The binder, a nanobody, covered a surface of the UPF0235 protein ENI85_08465 from a Deltaproteobacteria bacterium that comprised the edge of a β-strand, adjoining helical residues and the C-terminal end of the chain. All structures and changes in binding described here were predicted by computation, and none was measured.

Target sequence: MTTSSRRILSTRLTVKVVPGASRDEIAGWLEESLKIRVVAPPEKGKANSAVEKLLAGALGLSRRAVRVVSGATSQRKTLEISGLSLDEIRSKLAV

Starting nanobody sequence: QVQLQESGGGLVQAGGSLRLSCAASGNALINIAAGWYRQAPGKEREFVAAIFLGGVTMYADSVKGRFTISRDNAKNTVYLQMNSLKPEDTAVYYCASNKGKYWGQGTQVTVSS

Folding the sequences together gives this model.
């Protein structure tokens, strides 16, 4: 019987995104949701791409490791993050 | 072993400005988030600001618009520019990294009215 490696790990994270901000910023946590501001405008997936890039950078992951998987046209989005557990994500976004 | 050293604290009047620096030994701030906490007398330590690997920042609501965190990776140093200071900002300010595993000794900031 073959078991999967722990290297295949994906975590879903709910975010609230404010587009068109004056700067990119992680605004904080509200319970399990991460509040994020991005300079990018809301239209045509630009805010989604900006959120993916910002969080990948903050977590030290490749761009492909962070994807919007739900809420593409909503301020409340679900991201799929490959390679980190929720505890690791919270740890990397704490100082 | 990581060592963090804060500097730049002091006494300043309300409305004034100070710039804090946090120097780290070796490459201690590379590839991790770094930030600032503060502790006022009789209060628990509270988060002030953080800067992450990509340069994105996070601030406590009480300091947004007044404080700016920045990083100089070449100097392995993190800064906190504090403007429009209020007596409520009086505290010992600590540089921190790795979920508070590494702390500096702290630098006193006193804001007089």
């Amino acid at each position: 019987m073959t078991t999967s490696s722990r290297r295949i790990l994906s975590t879903r994270l709910t975010v609230k995104v404010v587009p068109g901000a004056s700067r990119d910023e992680i605004a904080g946590w509200l319970e399990e949701s991460l509040k994020i501001r991005v300079v990018a405008p809301p239209e045509k997936g630009k805010a989604n791409s900006a959120v993916e890039k910002l969080l990948a950078g903050a977590l030290g992951l490749s761009r492909r490791a962070v994807r919007v998987v739900s809420g593409a046209t909503s301020q409340r989005k679900t991201l799929e993050i490959s390679g980190l557990s929720l505890d690791e994500i919270r740890s990397k976004l704490a100082v | 072993q990581v060592q963090l050293q804060e500097s730049g604290g002091g006494l300043v009047q309300a409305g004034g400005s100070l710039r804090l620096s946090c120097a780290a030994s070796g490459n201690a701030l590379i590839n991790i988030a770094a930030g600032w906490y503060r502790q006022a007398p009789g209060k628990e330590r509270e988060f002030v600001a953080a800067i992450f690997l990509g340069g994105v920042t996070m601030y406590a609501d009480s300091v947004k618009g007044r404080f700016t965190i920045s990083r100089d990776n070449a100097k392995n140093t993190v800064y906190l520019q504090m403007n429009s200071l209020k007596p409520e900002d009086t505290a010992v300010y600590y540089c921190a990294s790795n979920k508070g595993k590494y702390w500096g000794q702290g630098t006193q900031v006193t804001v007089s009215s």

Residues were numbered sequentially along each chain, not by an antibody scheme. At the start, the binder's CDR2 lay along the target's strand at Glu25 and Ile26, while CDR3 and nearby framework met the target's terminal Val95. Each variant was made from, and compared with, the best design so far, called the template.

G54P replaced a CDR2 glycine that only grazed the target's Gly57. The variant was predicted to bind more weakly. It could not be placed reliably on the target, possibly because the loop needed a backbone conformation that glycine allows and proline does not.

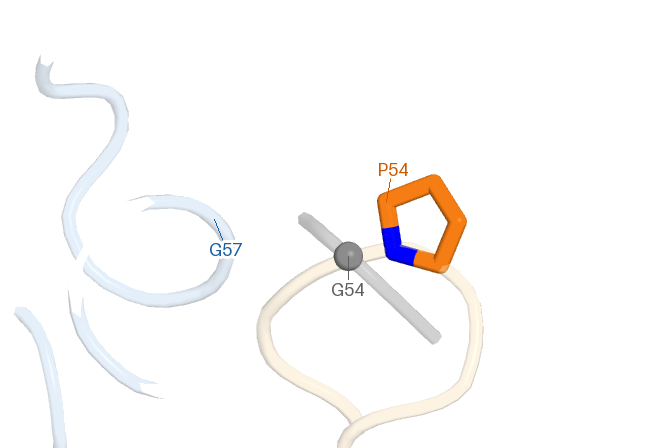
G54P near the target's Gly57, overlaid on the template's pose, with the old side chain gray, the new one orange and target residues blue. Dashes in these pictures mark polar contacts in a single prediction; only those that persist from model to model count as bonds in the text.

A33P altered a CDR1 alanine in marginal contact with the target's Lys92, Ala94 and Val95. Predicted binding was improved, and the variant became the template. Pro33 rested against the target's Lys92, and the binder's Val56 gained contact with the target's Ala58. The ring may have supplied a little more nonpolar surface while stiffening the loop.

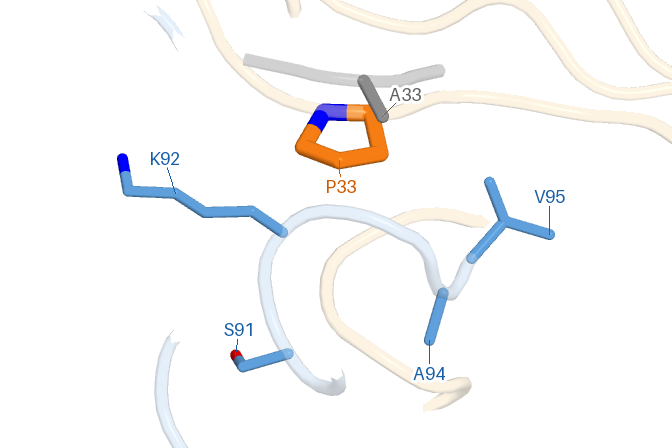
A33P with the target's Ser91, Lys92, Ala94 and Val95.

G35H, A50I and F52P were introduced together. Gly35 in CDR1 had brushed the target's Val95; in CDR2, Ala50 had leaned on that valine and Phe52 on the target's Ile26, Ala58, Leu93 and Ala94. The result was a large predicted loss, with no dependable model of the complex. Removal of the aromatic ring and crowding around the valine were both plausible causes, but could not be separated.

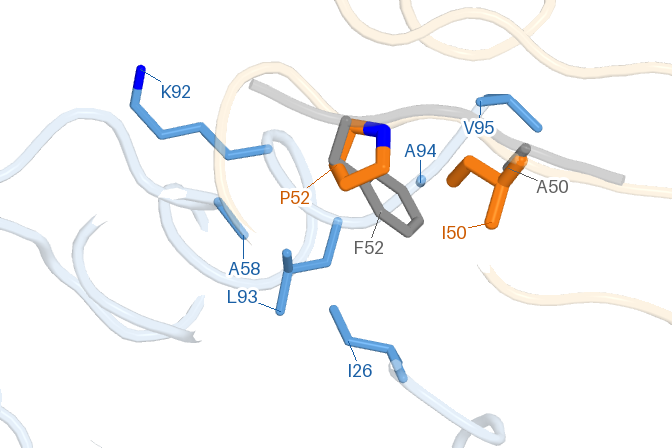
F52P and A50I, overlaid on the template's pose, with the target's Ile26, Ala58, Leu93 and Val95.

T57A, M58Q and Y59I changed consecutive CDR2 residues. Thr57 had formed a main-chain hydrogen bond with the target's Ile26, Met58 had lain against its Ile26 and Ala27, and Tyr59 had skimmed its Glu25. This variant was predicted to bind much more tightly and was adopted as the template. Ala57 and Gln58 preserved their predecessors' contacts, Ile59 lightly met the target's Glu25 and Ile26, and framework Asp61 gained a salt bridge to the target's Arg37. The segment may have settled better along the strand, although no single substitution could be credited.

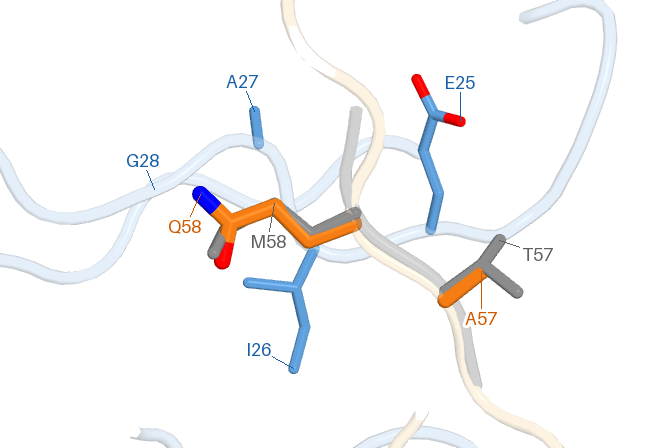
M58Q and T57A beside the target's strand from Glu25 to Gly28.

G35L, S97R and G100N all lay near the target's Val95, which Gly35 and the CDR3 residue Ser97 touched lightly and Gly100 held by a main-chain hydrogen bond. Predicted binding was sharply reduced. Leu35 reached the valine, but Arg97 and Asn100 made no lasting contact. The binder shifted, separating its Tyr37, Leu53 and Val56 from the target's Val95, Ala58 and Ile26, respectively. The combined bulk probably exceeded the space around the target's terminus.

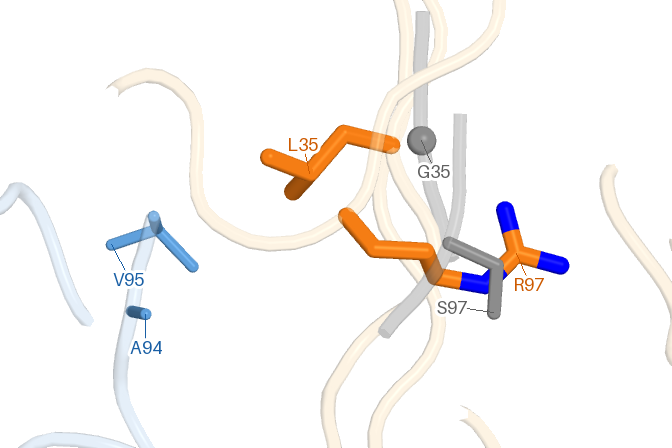
G35L and S97R with the target's Ala94 and Val95.

G55D placed an acidic side chain at a CDR2 position that had no persistent contact with the target. A predicted gain followed, and the substitution was carried forward. Asp55 also stayed clear of the target, and the binder's Gln58 lost contact with the target's Ala27, so the contacts did not account for the improvement.

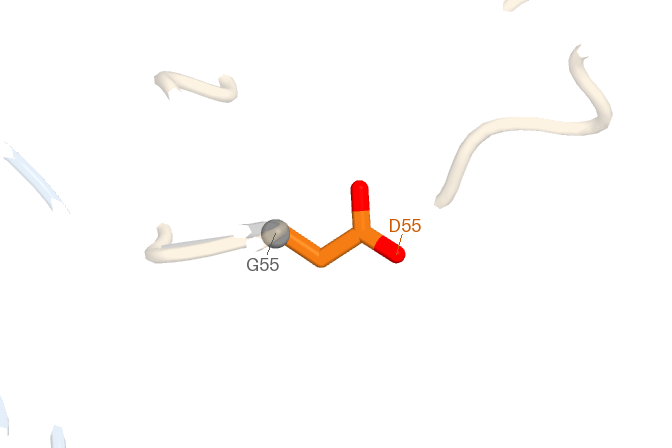
G55D, with no target residue near enough to be drawn.

F52W, I59Q and S97M were combined in the updated template. There, Phe52 sat against the target's Ile26 and Leu93, and Ser97 grazed its Val95. Ile59 lay against the target's Glu25 and used its main chain to hydrogen-bond with the target's Ile26 backbone and Arg37. The variant was predicted to bind far more weakly, and its position on the target was uncertain. Tryptophan may have been too large for the site, but either accompanying substitution could have contributed.

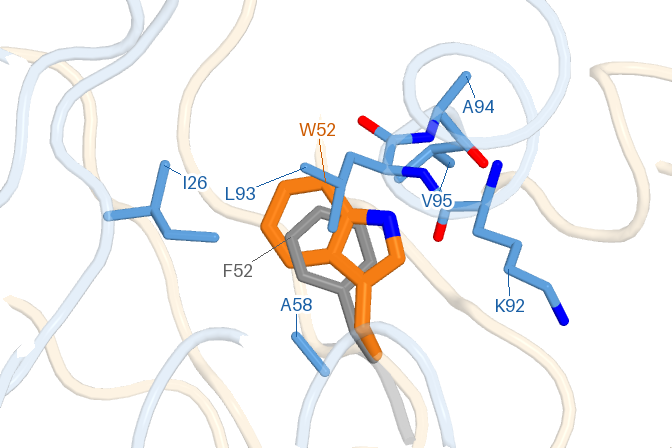
F52W, overlaid on the template's pose, with the target's Ile26, Ala58, Leu93 and Val95.

I59K changed only the isoleucine that adjoined the target's Glu25, Ile26 and Arg37. Predicted binding was reduced. Lys59 formed a salt bridge with the target's Glu25 but also approached its like-charged Arg23. The main-chain hydrogen bonds at this position disappeared, as did a salt bridge from the binder's Asp61 to the target's Lys35. The new ion pair apparently did not compensate for the poorer fit along the strand.

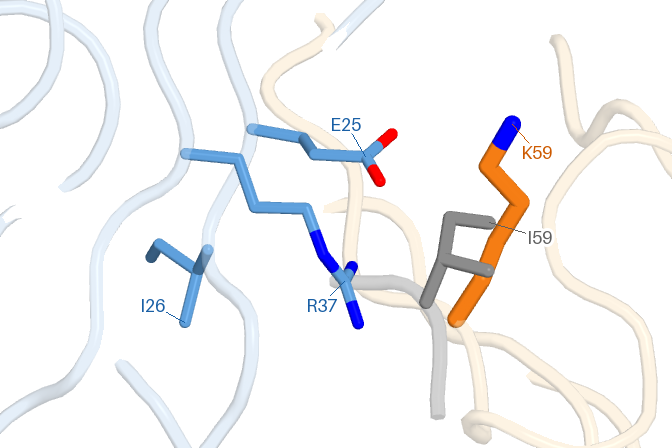
I59K with the target's Glu25, Ile26 and Arg37.

I59Y restored the starting residue in place of the same strand-contacting isoleucine. The reversion gave a predicted loss. Tyr59 only brushed the target's Arg23, Glu25 and Ile26, and the same hydrogen bonds and the bridge to the target's Lys35 were again absent. Since an uncharged replacement shared these losses with lysine, isoleucine's compact, β-branched shape probably helped the binder's backbone pair with the strand.

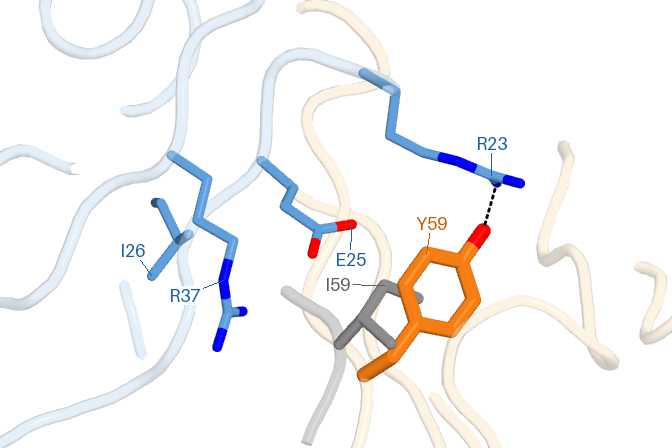
I59Y with the target's Arg23, Glu25, Ile26 and Arg37.

G35S, A50E and F52Y added polar groups where Gly35 and Ala50 lightly touched the target's Val95 and Phe52 met its Ile26 and Leu93. Binding was predicted to be much weaker. The binder took up a different orientation, with Ser35 and Glu50 making no stable contact and Tyr52 lying against the target's Lys92. The largely nonpolar patch may have been a poor environment for these groups, particularly a carboxylate.

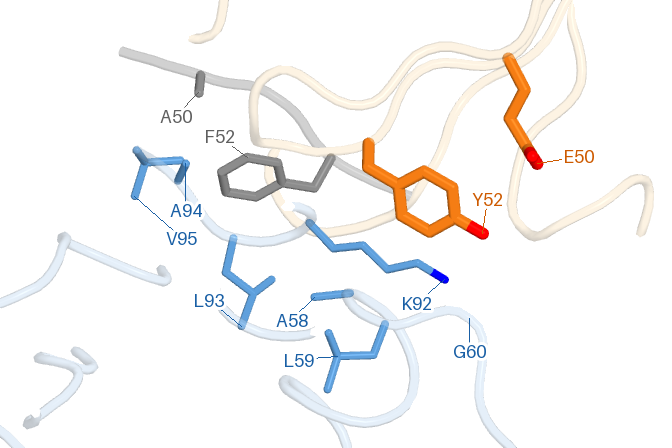
F52Y and A50E with the target's Ala58, Lys92, Leu93 and Val95.

P33L, F52Y and L53G replaced residues that rested, respectively, on the target's Val95, on its Ile26 and Leu93, and on its Ala58. A large loss was predicted. Leu33 met the target's Lys92, Tyr52 kept the ring's contacts and hydrogen-bonded to the target's Leu93 backbone, and the binder's Gly53 and Gly54 bonded to the target's main chain at Ala58 and Gly57. However, the binder's Ile59 lost its hold on the strand, suggesting that new bonds on the helical side were a poor exchange.

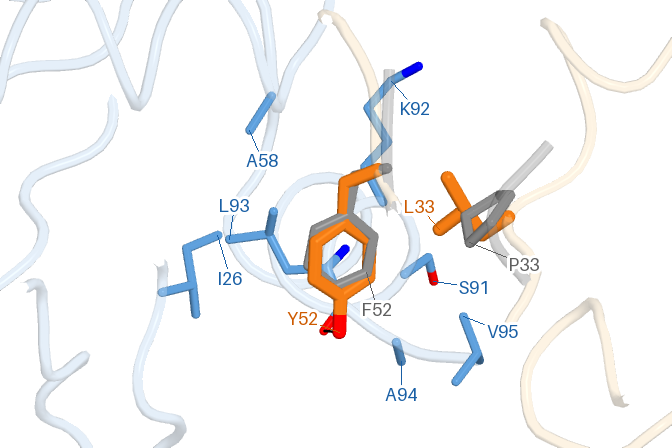
F52Y and P33L with the target's Ile26, Ala58, Lys92, Leu93 and Val95.

A50L enlarged a CDR2 side chain that just reached the target's Val95. This substitution alone greatly reduced predicted binding. Leu50 made fuller contact with the valine, but the binder was displaced: its Pro33, Leu53 and Val56 left the target's Val95, Ala58 and Ile26, respectively. Leucine seemed to act as a wedge, consistent with the losses in the earlier variants that enlarged this position.

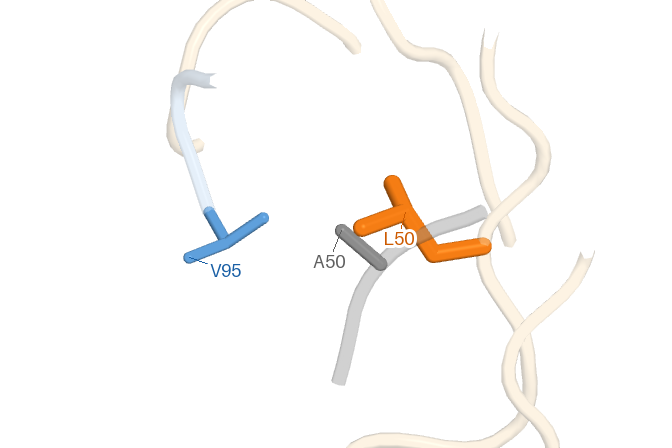
A50L with the target's Val95.

P33Y, A57S and K99R affected all three CDRs. Pro33 had contacted the target's Val95, Ala57 had paired with its Ile26 backbone, and Lys99 had hydrogen-bonded to its Ser91 and Val95 backbone. The variant was predicted to bind much more weakly, and no reliable arrangement of the complex emerged. A tyrosine might have crowded the target's terminus, but the cause was not isolated.

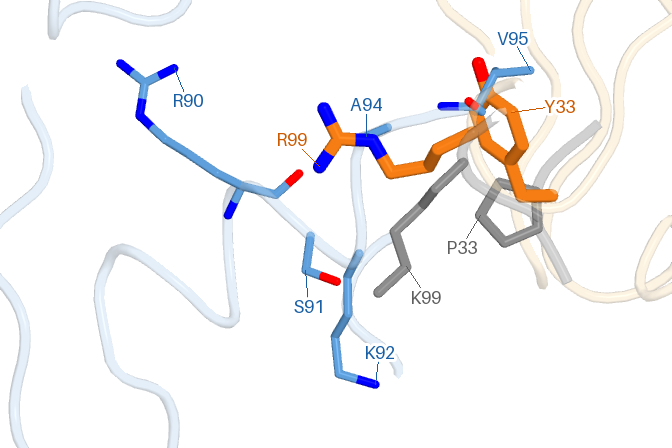
K99R and P33Y, overlaid on the template's pose, with the target's Ser91, Lys92, Ala94 and Val95.

A96L lengthened a CDR3 side chain in slight contact with the target's Val95. Predicted binding was essentially unchanged, and the template was retained. Leu96 nestled against the valine, and the binder's Phe52 gained contact with the target's Ala94. There appeared to be more room here than at position 50, though filling it brought no clear benefit.

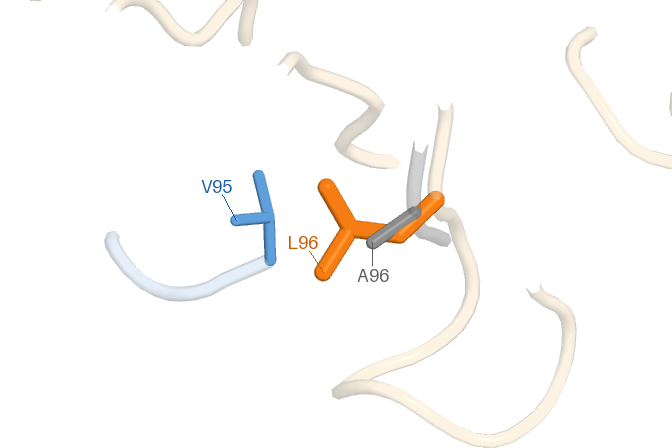
A96L with the target's Val95.

Q58R replaced the CDR2 glutamine lying against the target's Ile26. The predicted loss was large. Arg58 extended across the target's Ile26, Ala27 and Gly28, and framework Lys64 formed a salt bridge with the target's Glu25, yet the binder's Ile59 lost its side-chain contact and main-chain hydrogen bonds. Accommodating the longer, charged residue probably disturbed the neighboring strand pairing.

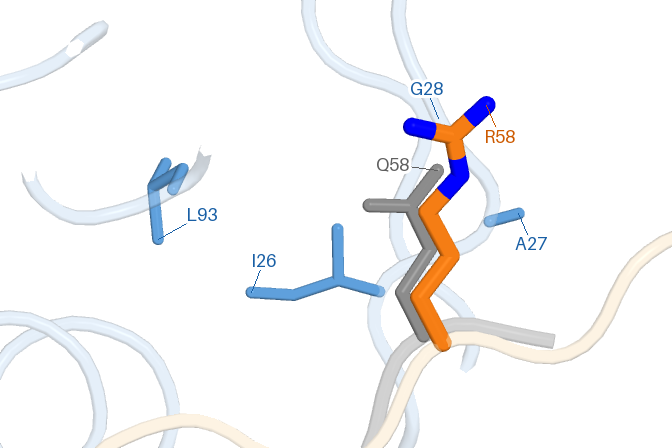
Q58R with the target's Ile26, Ala27, Gly28 and Leu93.

F52K exchanged the CDR2 ring that contacted the target's Ile26 and Leu93 for a flexible, charged chain. Predicted binding fell steeply, and the binder could not be positioned with any certainty. Lysine presumably could not cover these hydrophobic residues as phenylalanine had. Every variant that replaced Phe52 showed a large predicted loss, although only this one isolated the position.

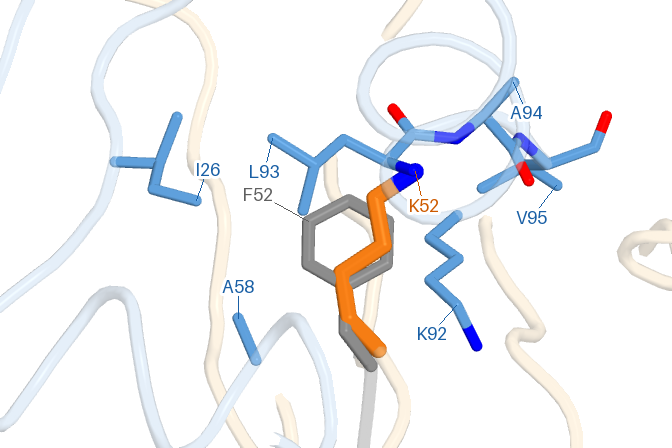
F52K, overlaid on the template's pose, with the target's Ile26, Ala58, Leu93 and Val95.

The best design carried A33P, G55D, T57A, M58Q and Y59I. Its interface was modelled with confidence, and it was predicted to bind much more tightly than the starting nanobody.

Final sequence: QVQLQESGGGLVQAGGSLRLSCAASGNALINIPAGWYRQAPGKEREFVAAIFLGDVAQIADSVKGRFTISRDNAKNTVYLQMNSLKPEDTAVYYCASNKGKYWGQGTQVTVSS

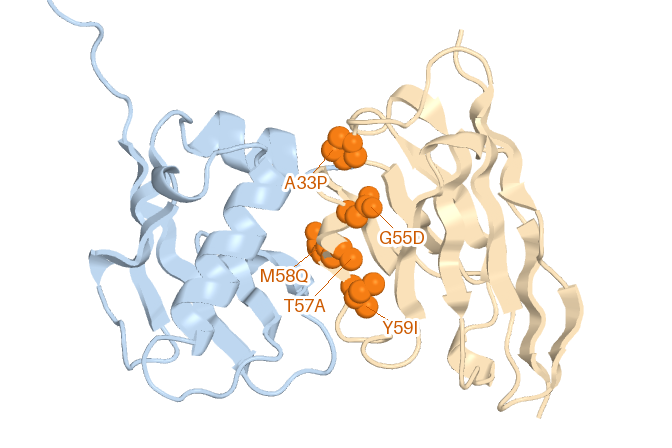
The final complex, with the target pale blue, the binder pale orange and side chains that differ from the start as orange spheres.

Overall, the predictions favored a binder whose CDR2 backbone paired with the target's Ile26 through positions 57 and 59. Isoleucine was preferred to lysine or tyrosine at 59, and glutamine to arginine at 58, while the binder's Asp61 complemented the target's Lys35 and Arg37. On the hydrophobic surface formed by the target's Ile26, Leu54, Ala58 and Leu93, the favored design placed phenylalanine at 52 and aliphatic residues at 53 and 56. The target's Val95 was best accommodated by the binder's Pro33 and Tyr37, a small residue at 50, and main-chain hydrogen bonds from Lys99 and Gly100. Aspartate at 55 was favored without direct contact. The predictions argued against proline at 54, a positive charge at 52, bulk at 50, and added contacts or salt bridges that came at the expense of the strand pairing.